# Mutations in an antibody Fv directed at a Leptospira carrier domain

The target was a carrier domain-containing protein from Leptospira.

Target sequence: MEDKVKQIMAKVFAVDISQITEAIAPGKLKAWDSIRHMKMILALEEEFGIEFEPEEIGQMLNLKLVLNILSEKV

Starting Fv, with heavy (HC) and light (LC) chains each numbered sequentially: VH: EVQLVQSGAEVKKPGASVKVSCKASGFTFAKSNLHWVRQRPGQGLEWIGWIDPKKLKSMFDPKFQGKARITVDASISTAYLELSRLRSDDTAVYYCSRGHGKYWGQGTLVTVSS VL: AVVMTQTPLSLPVTLGQPASISCKSSQSVVNELSFLFLNWFQQRPGQSPKRLIYLVFSRDSGVPDRFSGSGSGTDFTLKISRVEAEDLGVYYCWQRGQRPYTFGQGTKLEIK

The two are predicted to dock like this:
């Protein structure tokens, strides 16, 4: 799961996968803007066959939170 | 390939109930919410609600609370929309949809007439 | 509930000319990310809806580039740069940013 999530994030943000660390967040990784955040959400929904709630979407603010929230949905 | 195949047209009298099916393939059935949408004759699309097939949690537009019920049978990858106490203004085509509108069933016409 | 208001409700056009459809939400998006959950659908006579645009701007695969979406906040637009005969049908906006999820009333595109 983690490796696939990192691949998706790297593709959506157009960055090297090595940049997908526990330290990235909106406002810390320049590419992580609102549009790319929502593209990441939709890519995760399609890959894992799930649908996030609006409240969950606003909380997915770093790699750990993305993985934790995703694990609750799968 | 994702496919959503719905049950055939229904004719019902006022006061009856109807159960429309939507069989899904090409998804892991339990991982994706399934939405129901209504279209009355000559009118627009109306969102009814959705179901999370894994958690068996459903949500509805308030105007369908108590009118609609959504259930699943995961063993045959099928969701159901059940409408109760039918009235003539429930006459419509009913669609199932997944992937935020990326995939749609062919629609099921439910006609309610005396 | 969020009301999505489309204008016009009927849009007669000449083939080869542009068309523009407006969709306005009744309230500001509470979550700034949620307004991006705005889709456009096309429904040809006798067919199921087909998604054209998602996330306000993004075309689905196979959708011609004459279709484009734009907007922010409460105001959204679908444009067709040059209308073709196959574009006949009804167009709907739909928001998934706030429950209940709501469609616009539809815009019927009519070829003169």

All structures and binding outcomes described here were predicted by computation rather than measured.

## HC H100G

HC H100, in CDR-H3, hydrogen-bonded to target E45 and lay against both E45 and E51. The glycine mutant's affinity was estimated to be lower than that of the starting design, which remained the incumbent, or best design so far. The mutant could not be placed reliably on the target, but removing the imidazole probably deprived these glutamates of a polar partner.

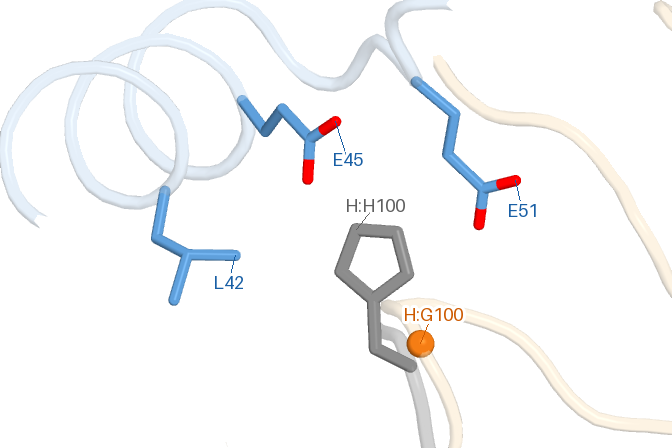
HC H100G near target L42, E45 and E51, with the old side chain gray, the new orange and target residues blue. These views use one predicted model apiece and draw its polar contacts as dashes; the description keeps to bonds found in a majority of the models.

## HC K31T + LC L33Y

HC K31 touched target F48 and G49 and shared a backbone hydrogen bond with I50, while LC L33 rested on target S34, H37 and M38. The pair was a predicted improvement and became the incumbent. The threonine only grazed target G49, whereas the tyrosine kept S34 and H37 and reached L61. The ring's longer reach may have helped, although the mutations were not separated.

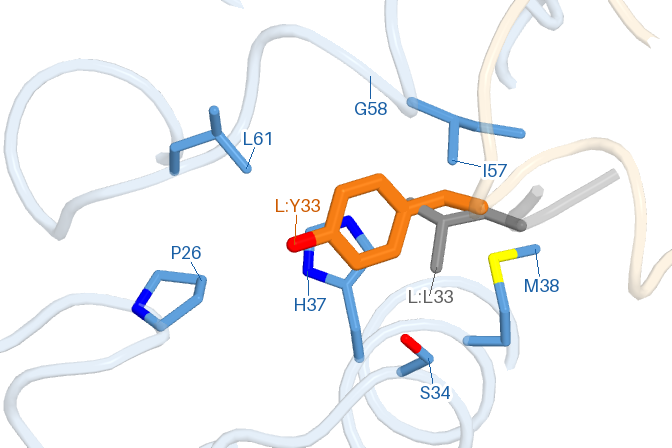
LC L33Y among target S34, H37, M38 and L61.

## HC N33Y + HC L34I + LC S34E

HC N33 contacted target E51, including through a backbone hydrogen bond; HC L34 had no stable target contact, and LC S34 brushed target P54. With these mutations, the Fv was expected to bind less tightly. The tyrosine lay against target I50 and E51, the isoleucine made no contact, and the glutamate met P54. A negative charge near target E53 and E55 may have been unfavorable.

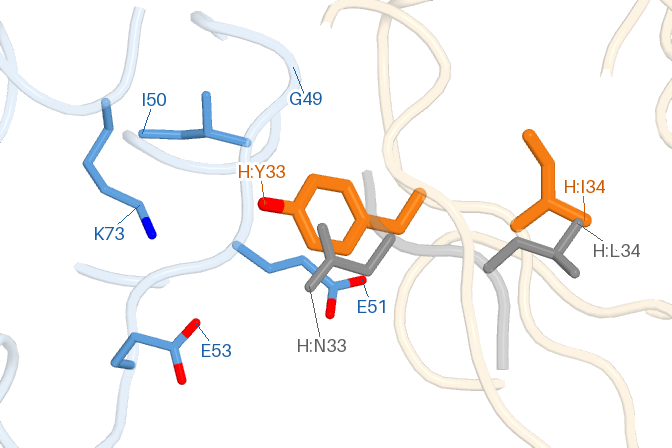
HC N33Y + HC L34I with target G49, I50 and E51.

## HC N33Y + LC Y101H

In the incumbent, HC N33 engaged target E51, and LC Y101 hydrogen-bonded to target E53. This mutant showed a computed loss in affinity. The new tyrosine covered target G49, I50 and E51, and the histidine bonded to E51, which lost its bond to HC H35. Rearranging these polar partners may have cost more than the added packing returned.

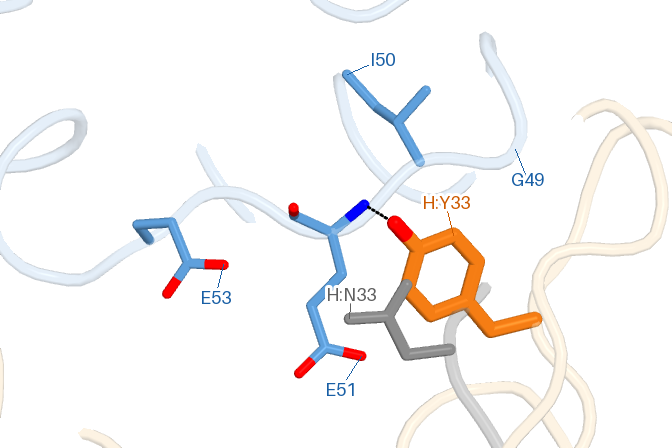
HC N33Y beside target G49, I50, E51 and E53.

## LC R99Y + LC Y101S

In CDR-L3, LC R99 formed salt bridges with target E53 and E55, and LC Y101 also bonded to E53. Applied to the incumbent, the mutations were predicted to disfavor binding. Neither replacement held a lasting contact, suggesting that this acidic patch needed the positive charge, the long hydrogen-bond donor, or both.

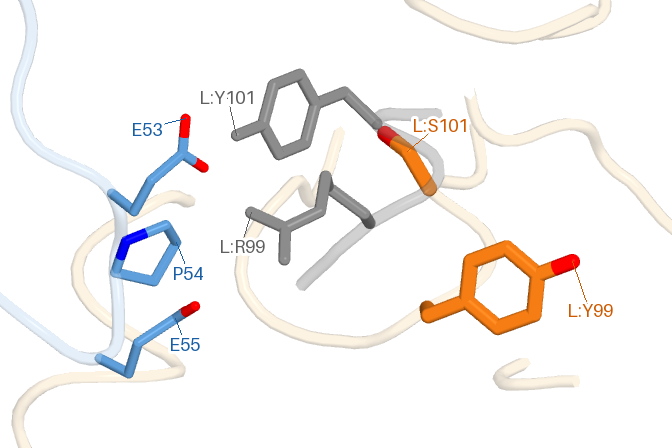
LC R99Y + LC Y101S with target E53, P54 and E55.

## LC Y33L + LC R99F

LC Y33 touched target S34, H37 and L61, while LC R99 paired with target E53 and E55. Modeling suggested that the mutant lost affinity. The leucine no longer reached L61, and the phenylalanine found no steady partner. An uncharged ring again failed to replace the arginine's contacts, although either mutation could have contributed to the loss.

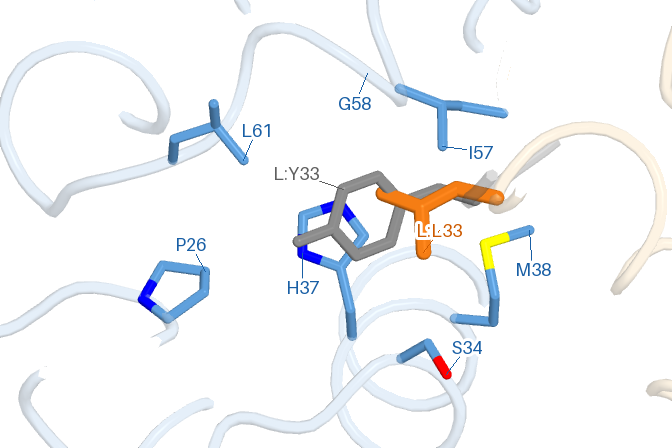
LC Y33L among target S34, H37, M38 and L61.

## LC N31H + LC R96N

LC N31 bonded to the backbone of target P54; LC R96 formed a salt bridge with target E51 and bonded to the F52 backbone. The mutant's affinity was estimated to fall below the incumbent's. No dependable binding geometry emerged. Asparagine plausibly lacked the arginine's reach and charge, and histidine may have fitted the backbone bond poorly.

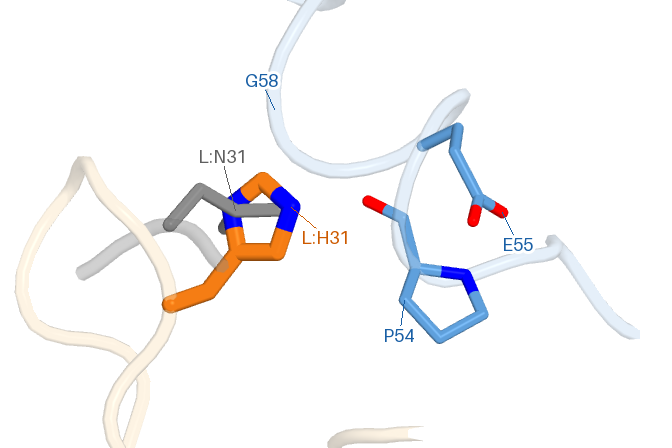
LC N31H near target P54, E55 and G58.

## HC N33Y + HC G99P + LC S58D

HC N33 contacted target E51, HC G99 had no regular target partner, and LC S58 only skimmed target K39. The combination was a computed improvement and was carried forward. The tyrosine rested on target I50 and E51, the aspartate formed a salt bridge with K39, and LC R96 switched its salt bridge from target E51 to E45. The proline made no contact but may have stiffened CDR-H3. The new charge pair was a plausible contributor, whereas the tyrosine, already present in two unfavorable combinations, could not be credited alone.

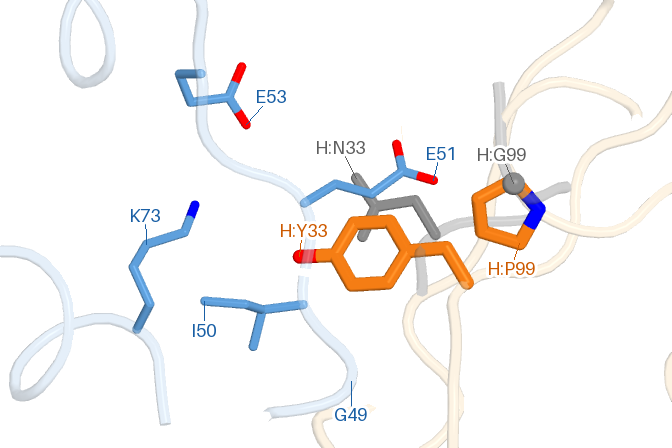
HC N33Y + HC G99P with target I50, E51 and E53.

## LC L36D + LC G97M

LC L36 sat against target S34 and M38, and LC G97 lightly touched target P54. With both replaced, the Fv was expected to bind much less tightly. Its position on the target was uncertain. A carboxylate against target M38 would be costly to desolvate, and methionine may have crowded the space around the former glycine.

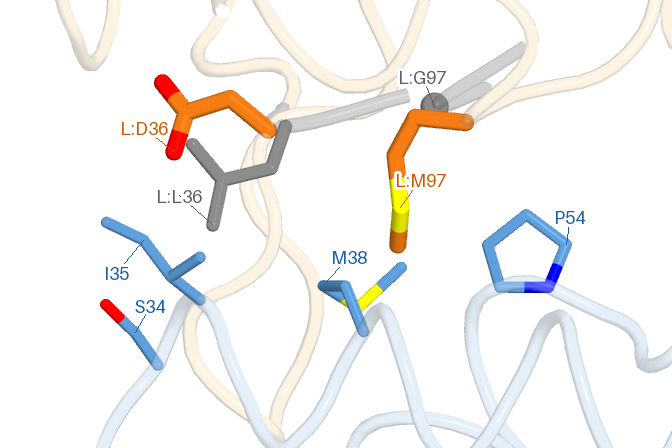
LC L36D + LC G97M, overlaid on the earlier design's pose, with target S34, I35, M38 and P54.

## HC L34I

HC L34, in CDR-H1, made no persistent contact with the target. The isoleucine mutant showed a predicted gain in affinity and became the incumbent. Isoleucine made no contact either, and LC R96 ceased to lie against target E51, so the contacts did not explain the gain. In hindsight, LC S34E became the likeliest liability in the earlier triple mutant, since both its companions had now been accepted.

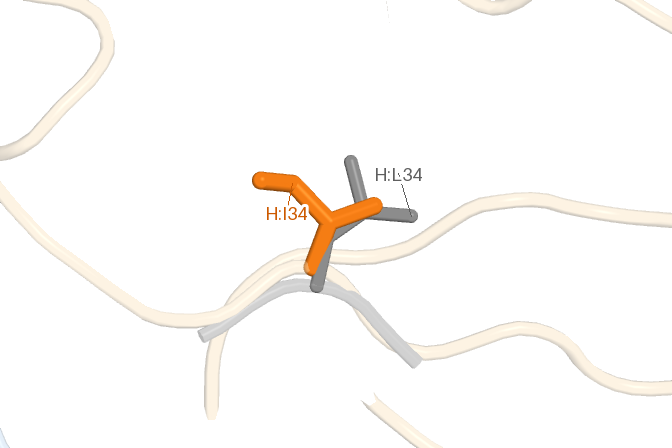
HC L34I, with no target residue near enough to be drawn.

## LC Y33Q + LC L55D

LC Y33 now spanned target S34, H37, M38 and L61, and LC L55 covered target M38, K39 and L42. Introduced into the incumbent, the mutations were predicted to disfavor binding strongly. No trustworthy arrangement of the complex was found. Polar replacements probably stripped the hydrophobic cover from M38 and L42, a cost that nearby K39 apparently could not offset by attracting the aspartate.

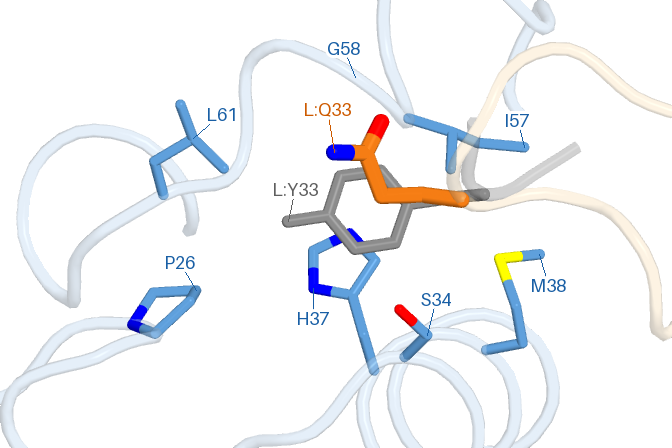
LC Y33Q among target S34, H37, M38 and L61.

## LC Y54K + LC F57L

The framework residue LC Y54 leaned on target L42, and LC F57 on target I35. Modeling suggested a large loss of affinity upon their replacement. The lysine still lay against L42, but the leucine scarcely reached I35. Broad aromatic rings seemed to suit these aliphatic residues better than a charged or smaller side chain.

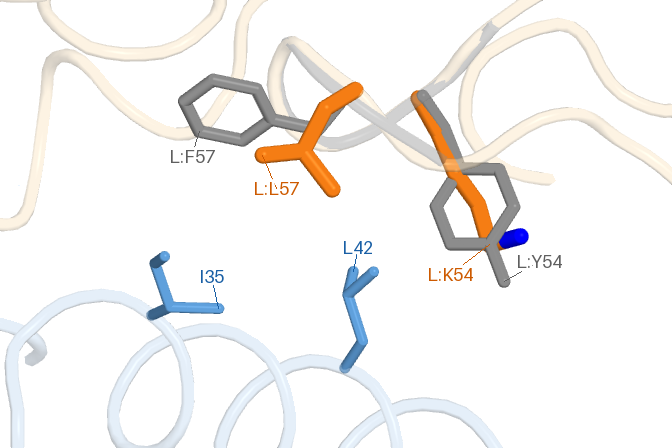
LC Y54K + LC F57L with target I35 and L42.

## HC T31S + HC K102V

HC T31 made only glancing contact with target E46 and G49, and HC K102 had no stable target contact. The mutant's affinity was estimated to exceed the incumbent's, and both mutations were kept. The serine grazed the same residues and the valine found no partner, leaving the gain unexplained by contacts. An indirect effect on loop shape was possible.

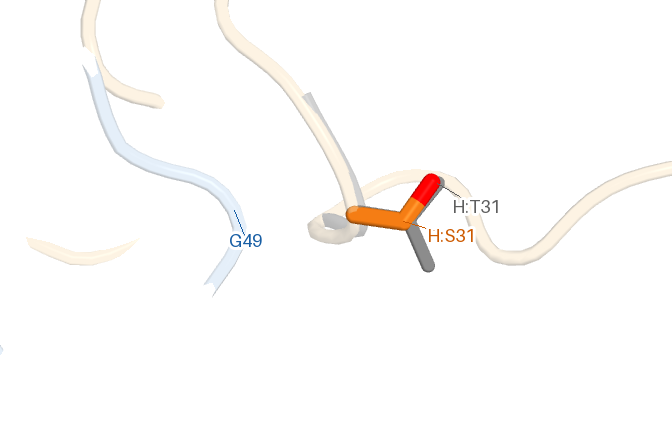
HC T31S beside target G49.

## HC Y33E + HC K55N

HC Y33 rested on target I50 and E51, while HC K55 bonded to the backbone of target E72, K73 and V74. The predicted result was a severe setback. The glutamate sat close to target E51, the asparagine lost hold of the target's C-terminal end, and the Fv shifted, with HC H35 losing E51. Charge repulsion and the missing backbone bonds probably both contributed.

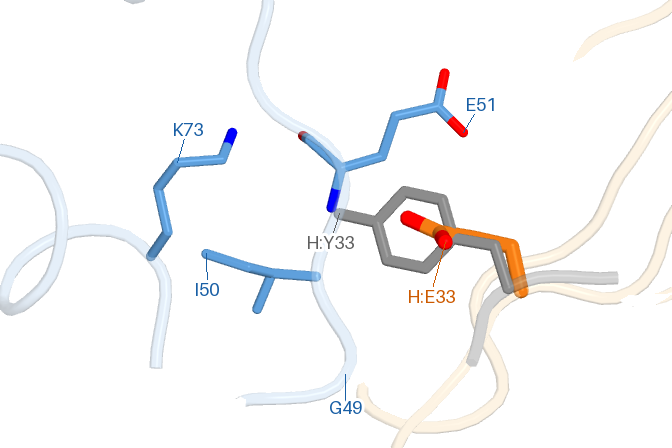
HC Y33E near target G49, I50 and E51.

## HC K54R + LC D58S

HC K54 bonded to the backbone of target F48, and LC D58 paired with target K39. With these mutations, the Fv was expected to bind far less tightly. The arginine kept the F48 bond and added one to the G49 backbone, whereas the serine hardly met K39. The broken salt bridge was the more evident explanation, although a cost from the bulkier arginine could not be excluded.

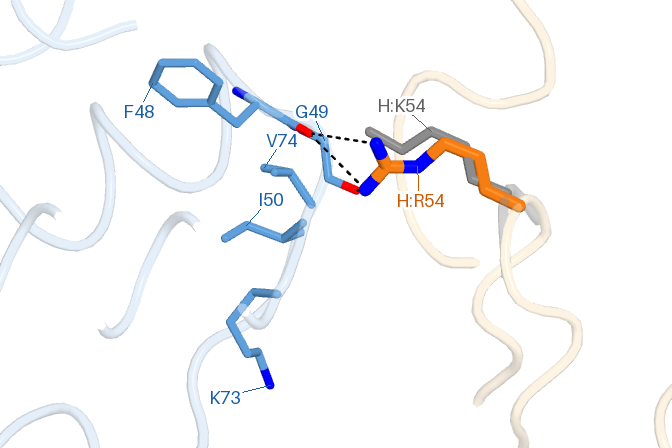
HC K54R with target F48, G49 and V74.

## HC Y33N + LC Y33L

HC Y33 covered target I50 and E51, and LC Y33 covered target S34, H37, M38 and L61. Restoring both starting residues gave a large computed loss in affinity. The asparagine hydrogen-bonded to E51 but missed I50, and the leucine retained only S34 and H37. At least one tyrosine therefore appeared important in this background, probably through its wider nonpolar contact.

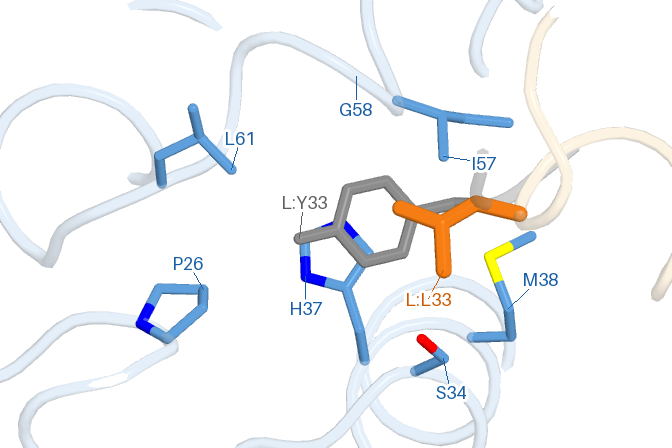
LC Y33L with target S34, H37, M38 and L61.

## HC W50N + HC K55Y

HC W50 lay at the fringe of target E51 and E53, while HC K55 held the target backbone from E72 to V74. Applied to the incumbent, the pair was predicted to disfavor binding. The asparagine gained a hydrogen bond to E51, but the tyrosine engaged only V74, and HC K54 lost its bond to target F48. A flexible, charged amine probably served the clustered backbone oxygens better, although removing the tryptophan may also have mattered.

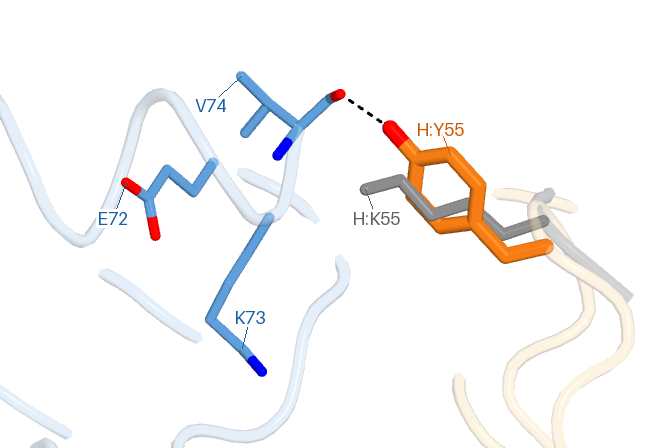
HC K55Y beside target E72, K73 and V74.

## HC S31T + HC H100G + LC G97Y

HC S31 brushed target E46 and G49, HC H100 bonded to target E45 and touched E51, and LC G97 grazed target P54. Modeling suggested that the mutant lost much of its affinity. The Fv moved, bringing the threonine onto target V74, while neither the glycine nor the tyrosine held a contact. Since HC H100G had been unfavorable alone, it probably contributed, perhaps compounded by added bulk at LC position 97.

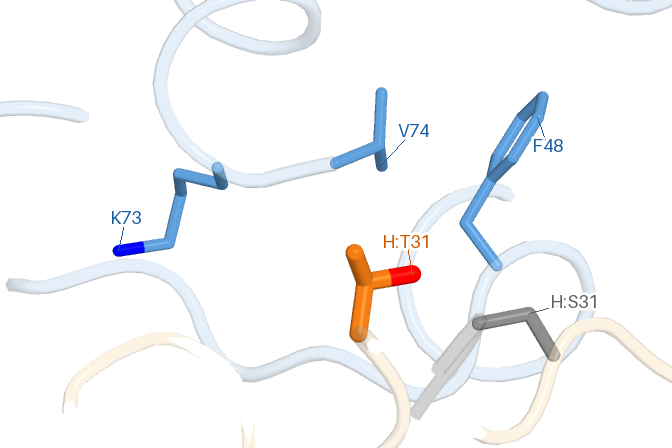
HC S31T, with the old binder overlaid on the new pose, near target F48, K73 and V74.

## The final design and the target's preferences

The best design was the incumbent established by HC T31S + HC K102V. Relative to the start it carried HC K31S + HC N33Y + HC L34I + HC G99P + HC K102V + LC L33Y + LC S58D. It was predicted to bind far better, and its interface was modeled with confidence.

Final sequence: VH: EVQLVQSGAEVKKPGASVKVSCKASGFTFASSYIHWVRQRPGQGLEWIGWIDPKKLKSMFDPKFQGKARITVDASISTAYLELSRLRSDDTAVYYCSRPHGVYWGQGTLVTVSS VL: AVVMTQTPLSLPVTLGQPASISCKSSQSVVNEYSFLFLNWFQQRPGQSPKRLIYLVFDRDSGVPDRFSGSGSGTDFTLKISRVEAEDLGVYYCWQRGQRPYTFGQGTKLEIK

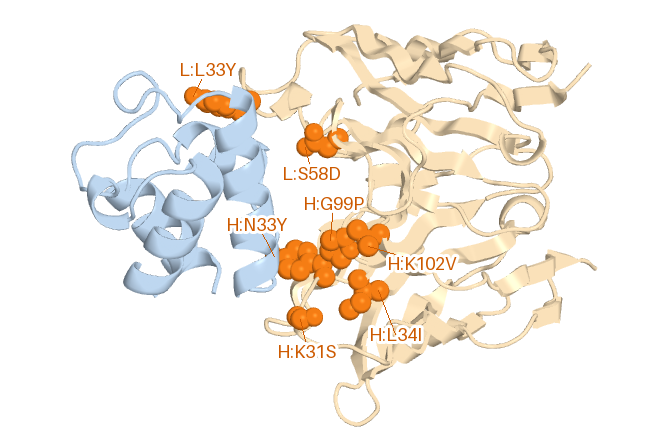
The final complex, with the target pale blue, the binder pale orange and side chains differing from the start as orange spheres.

The predictions favored hydrophobic cover over target I35, M38 and L42, supplied by leucines at LC 36 and 55 and aromatic rings at LC 37, 54 and 57. Tyrosine at LC 33 extended that cover to target L61, and tyrosine at HC 33 lay over target I50 and E51.

Around this surface they favored complementary charges and hydrogen-bond donors: LC D58 for target K39, LC R96 and HC H100 for target E45, HC H35 for target E51, and LC R99 for target E53 and E55. Lysines at HC 54 and 55 engaged the target backbone at F48 and from E72 to V74. Away from direct contact, isoleucine was preferred at HC 34.

The predictions disfavored mutants that put charge on the hydrophobic patch, placed acids near target E51 to E55, removed the salt bridges or HC H100, or enlarged LC G97. Because most mutations were tested in combination, these preferences were better supported for regions than for individual residues.